User: The target is the nucleoside diphosphate kinase regulator from Burkholderiaceae: MTATKTNTATLYLTELDVTRLERIASRADSAQLEDMLDSLLARATIVAPEEIPTDVVTMNTRLVCNLPGEQAPRNWTLVYPDAADFDAGRLSVLSPVGQALLGARAGQTVSYRLPDGREQQVSVAGIAFQPEASGQYTL
The starting design is a 68-residue minibinder: PHYSDAELDQSIRDVFWANHNIRVEDPDDMRELVREVQAALDREPMGPRALEALIARKAEEYRREQNQ

The two are predicted to dock like this:
Amino acid sequence: MTATKTNTATLYLTELDVTRLERIASRADSAQLEDMLDSLLARATIVAPEEIPTDVVTMNTRLVCNLPGEQAPRNWTLVYPDAADFDAGRLSVLSPVGQALLGARAGQTVSYRLPDGREQQVSVAGIAFQPEASGQYTL
Amino acid sequence: PHYSDAELDQSIRDVFWANHNIRVEDPDDMRELVREVQAALDREPMGPRALEALIARKAEEYRREQNQ
Repeated sequence: MTATKTNTATLYLTELDVTRLERIASRADSAQLEDMLDSLLARATIVAPEEIPTDVVTMNTRLVCNLPGEQAPRNWTLVYPDAADFDAGRLSVLSPVGQALLGARAGQTVSYRLPDGREQQVSVAGIAFQPEASGQYTL
Repeated sequence: PHYSDAELDQSIRDVFWANHNIRVEDPDDMRELVREVQAALDREPMGPRALEALIARKAEEYRREQNQ
């Protein structure tokens, strides 16, 4: 890892999440997921699941989000594609919103692009359930 | 609330992409989606969050149809 000057907090990913995402990217032939993983891995510190900070959005984390112009928060769980169900609040990591949320910290605002180039923002208001914080390291 | 076809077209494209990473390439498919959403709104007016949920269900259906 060649150091570059940065002003941001360390990005953490769990070893298991990286392994699973790499497998899915390979099977799905998803250039979008591969590009996301390359970008994340270039700057990530990869840790064992039991070492991840409790304020990090990991796979299967349930989080509370705020969107601009909405008074009520959204409750989403960040999931692998096969478990996606938008009506149930299970948001696929392959979606642009999901990609923006992986590795985010509670209190951060992330952004994603719409097809016409507009950017939208999502604020991570909090984490309601992180599997690792509950001792569920292989969920 | 009343939505023009152009407004529904944009909403469908935005939701399909942002939440489902789907681009609708076939213009006939897009016209049918707009027609279906407009028909649902005619039967039961809904606010923006309910409309988003309807479009999200259409996105899941569309993905399944593309996979046969």
Where do they meet?

Reply: All structures and binding effects described here are model predictions, not laboratory measurements. The binder's first helix lies against target Phe86, Pro96, Val97 and the stretch from Tyr112 to Arg118. Its third helix also reaches Phe86 and pairs charges with target Arg74 and Asp87.

User: What does tyrosine in place of the binder's Arg57 do?

Reply: Computed binding goes down. Arg57, on the third helix, forms a salt bridge with target Asp87, which neutral tyrosine cannot replace. That is a plausible cause, though the mutant has no reliable bound structure.

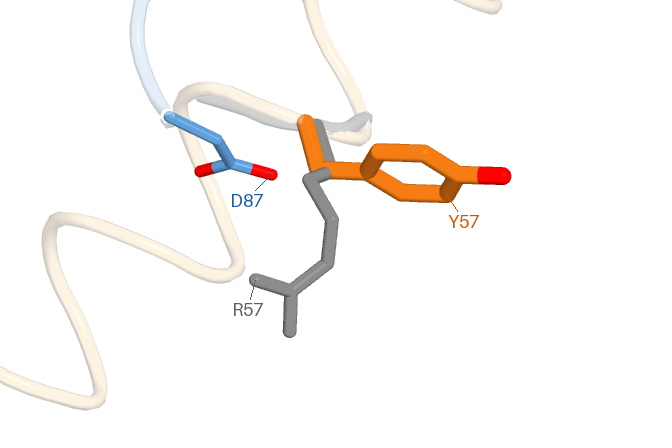
Tyrosine in place of Arg57 near target Asp87, overlaid on the earlier pose, with the old side chain gray, the new orange and target residues blue. These views use one predicted model apiece and draw its polar contacts as dashes; a bond that most other predictions lack is treated as absent in the text.

User: And lysine in place of Arg13, serine in place of Asp14 and proline in place of Arg49?

Reply: This mutant is predicted to bind worse than the start. Arg13 only grazes target Pro115, but Asp14 pairs with target Arg118, and Arg49 rests against target Arg74. Serine lacks the charge and proline may disturb the third helix, but the new pose is uncertain.

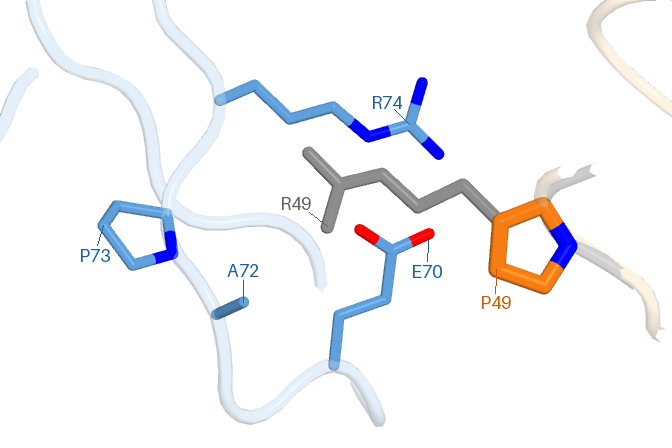
Proline in place of Arg49, overlaid on the earlier pose beside target Glu70, Ala72, Pro73 and Arg74.

User: What about phenylalanine in place of His20?

Reply: Predicted affinity is much higher, making this the best design so far. Both rings sit on the first helix against target Phe86, and the less polar phenylalanine probably suits that aromatic neighbor better. Binder Asn21 also gains a hydrogen bond to target Gln32.

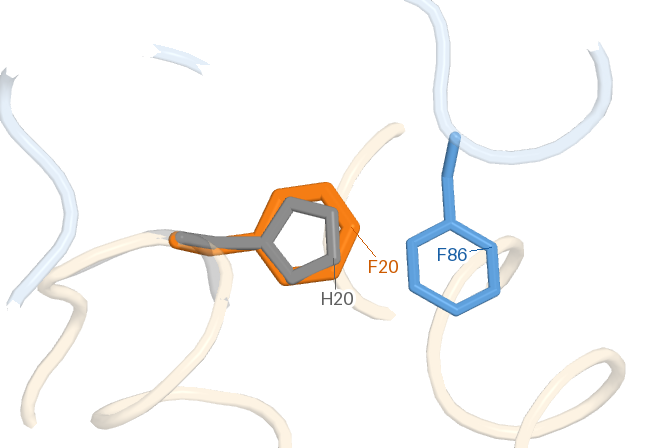
Phenylalanine in place of His20, beside target Phe86.

User: Building on that, lysine in place of Arg49, histidine in place of Ala53 and valine in place of Ala56?

Reply: Computed binding goes down sharply. Arg49 now pairs with target Glu70 and hydrogen-bonds to the target backbone at Ala72 and Pro73, while both alanines lie by target Phe86. Lysine may not sustain that network, and larger residues may crowd the ring, but no dependable pose confirms either.

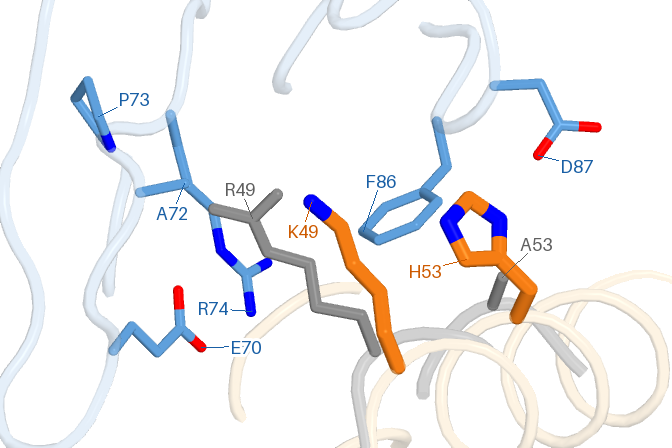
Lysine in place of Arg49 and histidine in place of Ala53, near target Glu70, Arg74 and Phe86.

User: Histidine in place of Glu52, tyrosine in place of Ala56 and aspartate in place of Glu60?

Reply: Together they are expected to hurt badly. On the third helix, Glu52 pairs with target Arg74, Ala56 touches target Phe86, and Glu60 hydrogen-bonds to that phenylalanine's backbone. The mutant cannot be placed confidently, so lost charge, added bulk and shorter reach all remain possible causes.

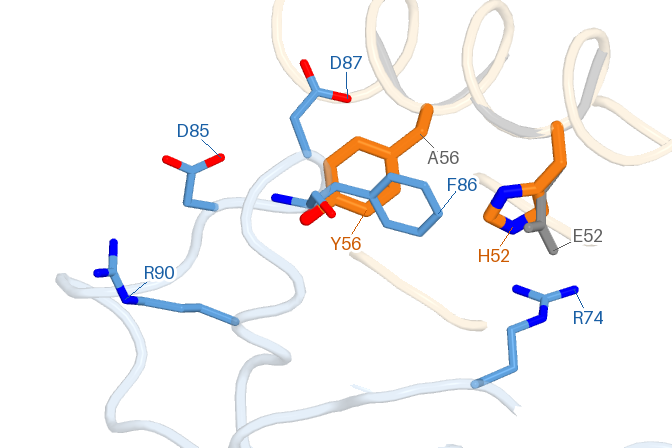
Histidine in place of Glu52 and tyrosine in place of Ala56, overlaid on the earlier pose near target Arg74 and Phe86.

User: How does methionine in place of Asn21 fare?

Reply: It is predicted to weaken binding. This loop residue trades its hydrogen bond to target Gln32 for nonpolar contact with target Leu33 and Pro96, which apparently does not repay accommodating a long, flexible side chain.

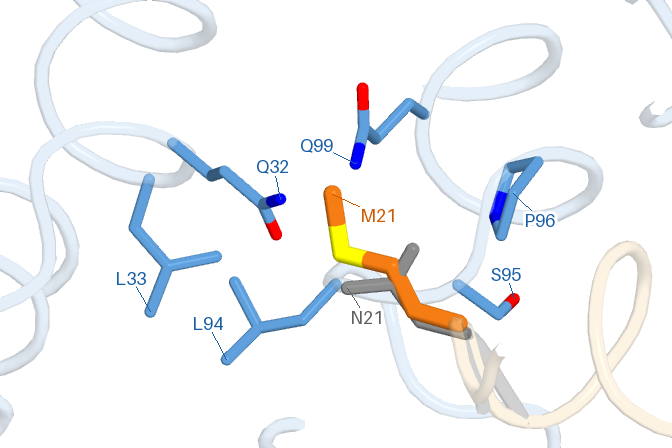
Methionine in place of Asn21, near target Gln32, Leu33 and Pro96.

User: And glycine in place of Asn21?

Reply: Predicted affinity is about the same, so the best design so far keeps asparagine. Glycine gives up the bond to target Gln32 and only brushes target Ser95 and Pro96. That bond therefore seems dispensable, and its loss alone would not explain the methionine result.

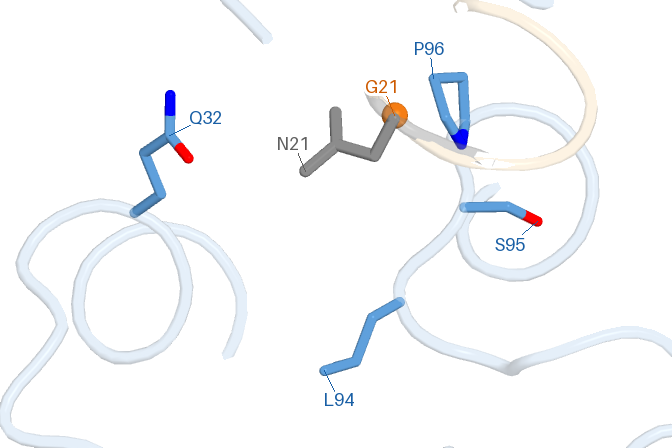
Glycine in place of Asn21, near target Gln32, Ser95 and Pro96.

User: What of histidine in place of Asp14, leucine in place of Glu52 and threonine in place of Ala56?

Reply: The mutant is predicted to bind far worse. It removes the acidic partners of target Arg118 and Arg74 and puts a branched residue where alanine meets target Phe86. Lost salt bridges are a reasonable guess, but its pose is unreliable and the swaps are not separated.

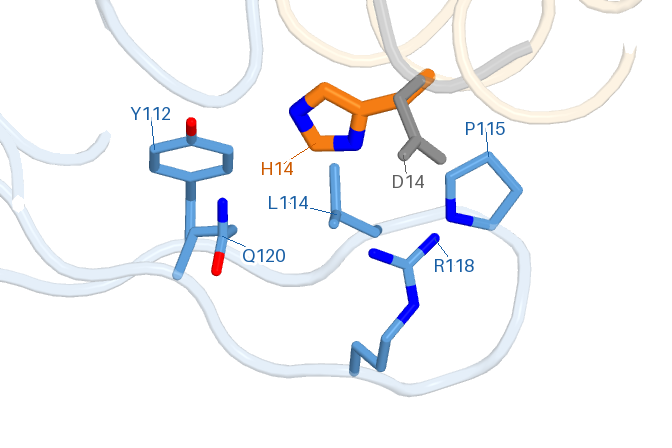
Histidine in place of Asp14, overlaid on the earlier pose near target Leu114 and Arg118.

User: Valine in place of Asn21?

Reply: Computed binding goes down a long way. Contact shifts from target Gln32 to Ser95, which hardly explains so large a drop. Valine branches close to the backbone and may resist a loop shape that asparagine and glycine adopt easily.

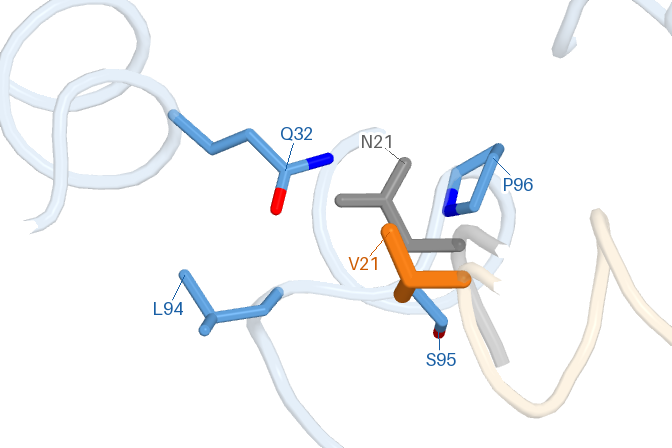
Valine in place of Asn21, near target Gln32 and Ser95.

User: What happens with leucine in place of Arg57?

Reply: Predicted affinity is much lower. Like tyrosine, leucine cannot form the salt bridge with target Asp87, and it too leaves the pose uncertain. Both results suggest that this position needs its positive charge.

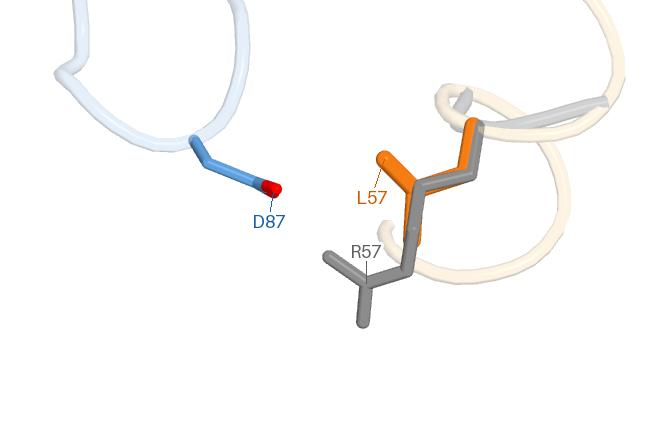
Leucine in place of Arg57, overlaid on the earlier pose beside target Asp87.

User: How about leucine in place of Asn19, glycine in place of Asn21 and aspartate in place of Ala40?

Reply: Computed binding goes up, and all three join Phe20 in the best design so far. On the first helix, Asn19 touches target Phe86, whereas leucine also reaches target Trp76 and Val97, a nonpolar patch that plausibly suits it. Binder Glu52 loses its contact with that phenylalanine. Gly21 alone changes little, and Asp40, on the second helix, makes no lasting target contact, but no mutant isolates the leucine's contribution.

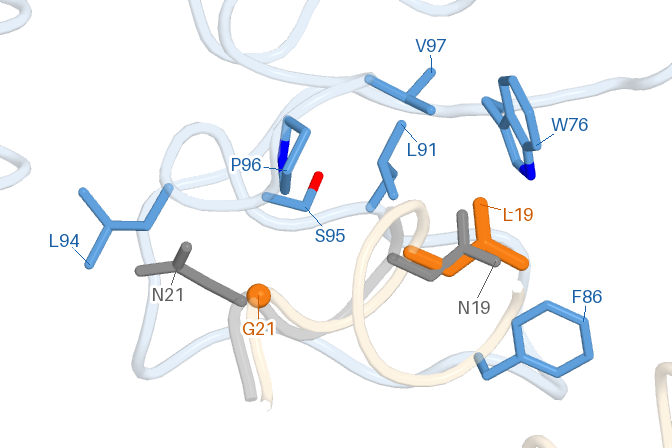
Leucine in place of Asn19 and glycine in place of Asn21, near target Trp76, Phe86, Pro96 and Val97.

User: From there, isoleucine in place of Ala18, tryptophan in place of Leu19 and tyrosine in place of Arg23?

Reply: These are predicted to weaken binding greatly. Each touches more of the target: Ile18 adds Leu114, Trp19 adds Leu67, Arg74 and Leu91, and the loop's Tyr23 settles against Pro115. Yet position 18 loses its backbone hydrogen bond to target Val97, and binder Asp14 loses its salt bridge. The extra bulk may push the first helix out of position.

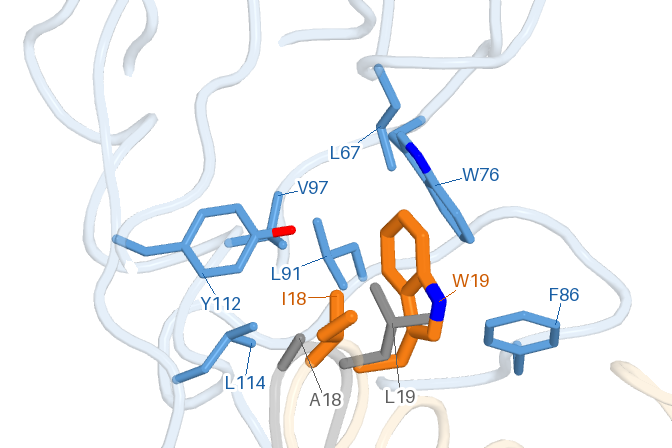
Tryptophan in place of Leu19 and isoleucine in place of Ala18, near target Trp76, Phe86, Val97 and Tyr112.

User: Phenylalanine in place of both Leu19 and Gly21, with leucine in place of Arg23?

Reply: Predicted affinity is far lower. Phe19 keeps leucine's partners, Phe21 reaches target Gln32, and Leu23, like arginine, only skims target Pro115. Binder Glu60 loses its hydrogen bond to the target backbone. Crowding is possible, but these contacts do not clearly explain the drop.

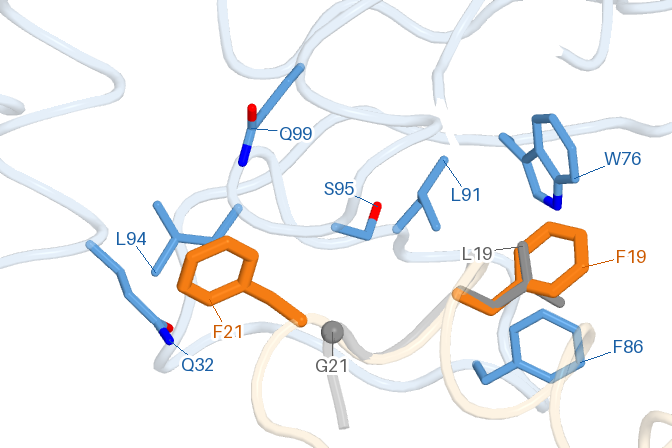
Phenylalanine in place of Leu19 and Gly21, near target Gln32, Trp76 and Phe86.

User: What does phenylalanine in place of Gln10 do?

Reply: It is expected to hurt considerably. This first-helix glutamine lightly touches target Asp116 and Arg118, while the ring lies against that arginine, and binder Glu52 regains contact with target Phe86. Added contact does not account for the loss, though a nonpolar ring may suit this charged edge poorly.

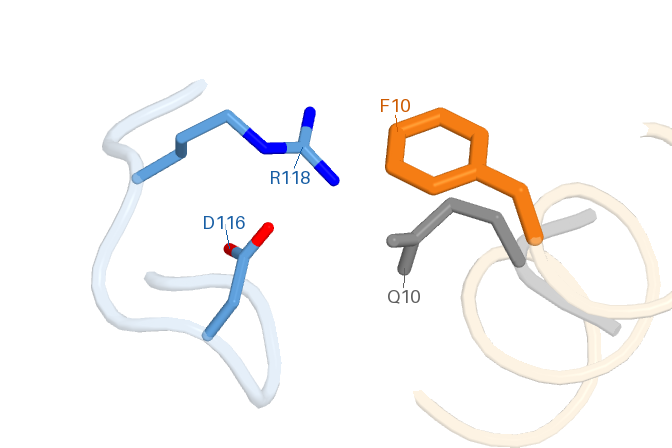
Phenylalanine in place of Gln10, beside target Asp116 and Arg118.

User: And methionine in place of both Gln10 and Phe20, plus glutamine in place of Arg49?

Reply: This mutant is predicted to bind worse. Met10 hardly reaches target Arg118, and Met20 still meets target Phe86, though without a ring. Gln49 gives up the salt bridge to target Glu70 and the contact with target Arg74. Either the missing ring or the missing charge could matter.

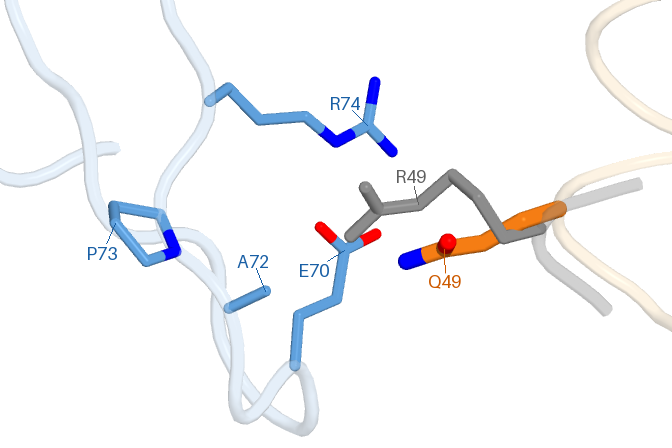
Glutamine in place of Arg49, near target Glu70 and Arg74.

User: Glycine in place of both Glu52 and Ala53, with aspartate in place of Ala56?

Reply: Computed binding goes down steeply. Neither glycine holds on to the target, although Asp56 takes over the salt bridge with target Arg74. Adjacent glycines may loosen the third helix, and a charge against target Phe86 may be costly.

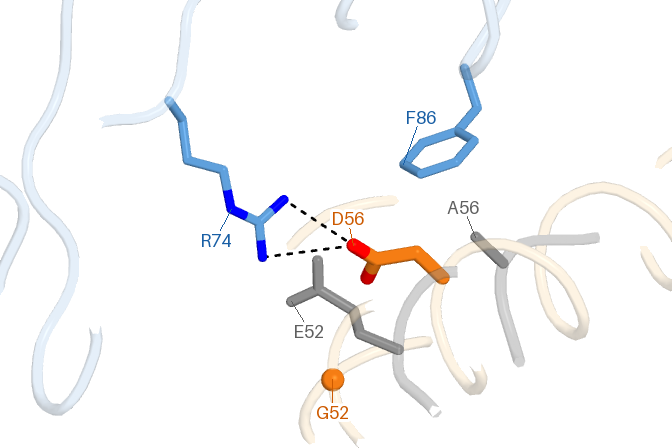
Aspartate in place of Ala56 and glycine in place of Glu52, beside target Arg74 and Phe86.

User: What about leucine in place of Ala18?

Reply: It is predicted to weaken binding substantially. Leucine keeps the backbone hydrogen bond to target Val97 and adds packing against that residue and target Leu114. However, binder Leu19 and Trp17 respectively lose those same partners, suggesting that a larger residue here displaces its neighbors.

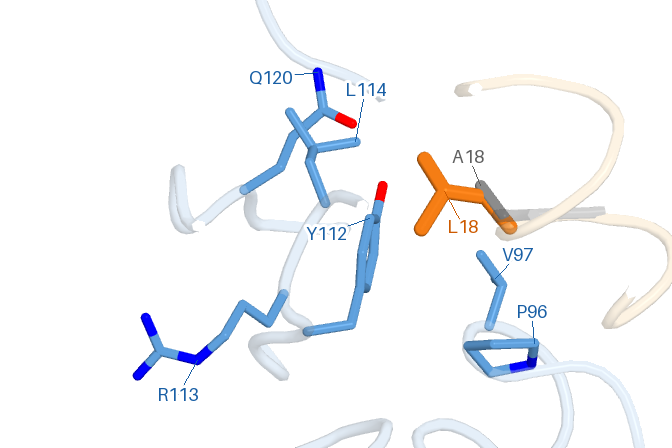
Leucine in place of Ala18, near target Val97, Tyr112 and Leu114.

User: And glutamine in place of Glu52?

Reply: Predicted affinity is lower. The salt bridge to target Arg74 becomes a hydrogen bond, and binder Arg49 loses its pairing with target Glu70. Since glutamine is nearly the same shape, the negative charge appears useful despite lying close to that target glutamate.

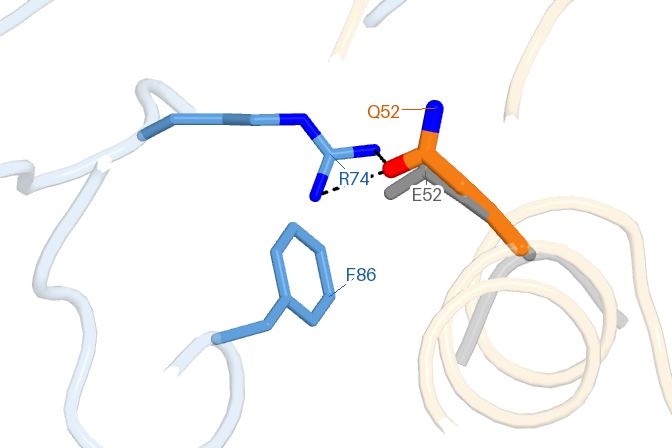
Glutamine in place of Glu52, beside target Arg74 and Phe86.

User: Which design comes out best overall?

Reply: The one carrying Leu19, Phe20, Gly21 and Asp40: PHYSDAELDQSIRDVFWALFGIRVEDPDDMRELVREVQADLDREPMGPRALEALIARKAEEYRREQNQ
It is predicted to bind far better than the start, with a confidently modelled interface.

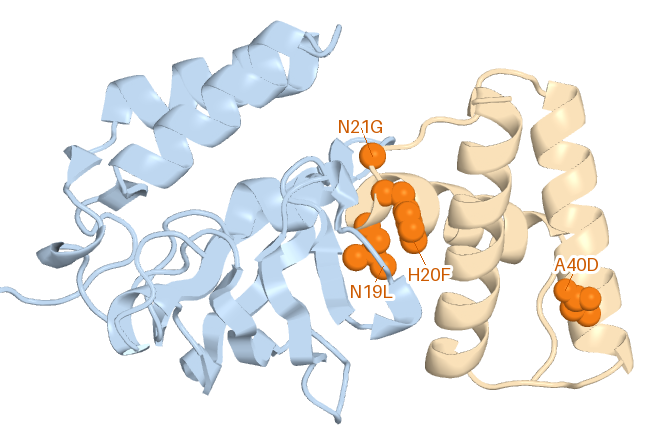
The final complex, with the target pale blue, the binder pale orange and side chains that differ from the start as orange spheres.

User: What does this target want from a binder?

Reply: The predictions favor nonpolar residues around target Phe86: phenylalanine at binder position 20, leucine at 19 and a small alanine at 56, the latter two judged only from combined swaps. On the first helix, Ala18 bonds to the backbone of target Val97 and seems to leave room for binder Trp17 against target Pro96, Leu114 and Pro115.

Around that core they favor complementary charges, with binder Asp14, Arg49, Glu52 and Arg57 facing target Arg118, Glu70, Arg74 and Asp87 respectively. Single swaps support the last two pairs. Loop position 21 does best with glycine or asparagine.

They disfavor removing those charges, enlarging Ala18, and placing phenylalanine at 10 or valine or methionine at 21. Mutants with large rings at 19 also fare poorly, so touching more of this target does not by itself raise predicted affinity.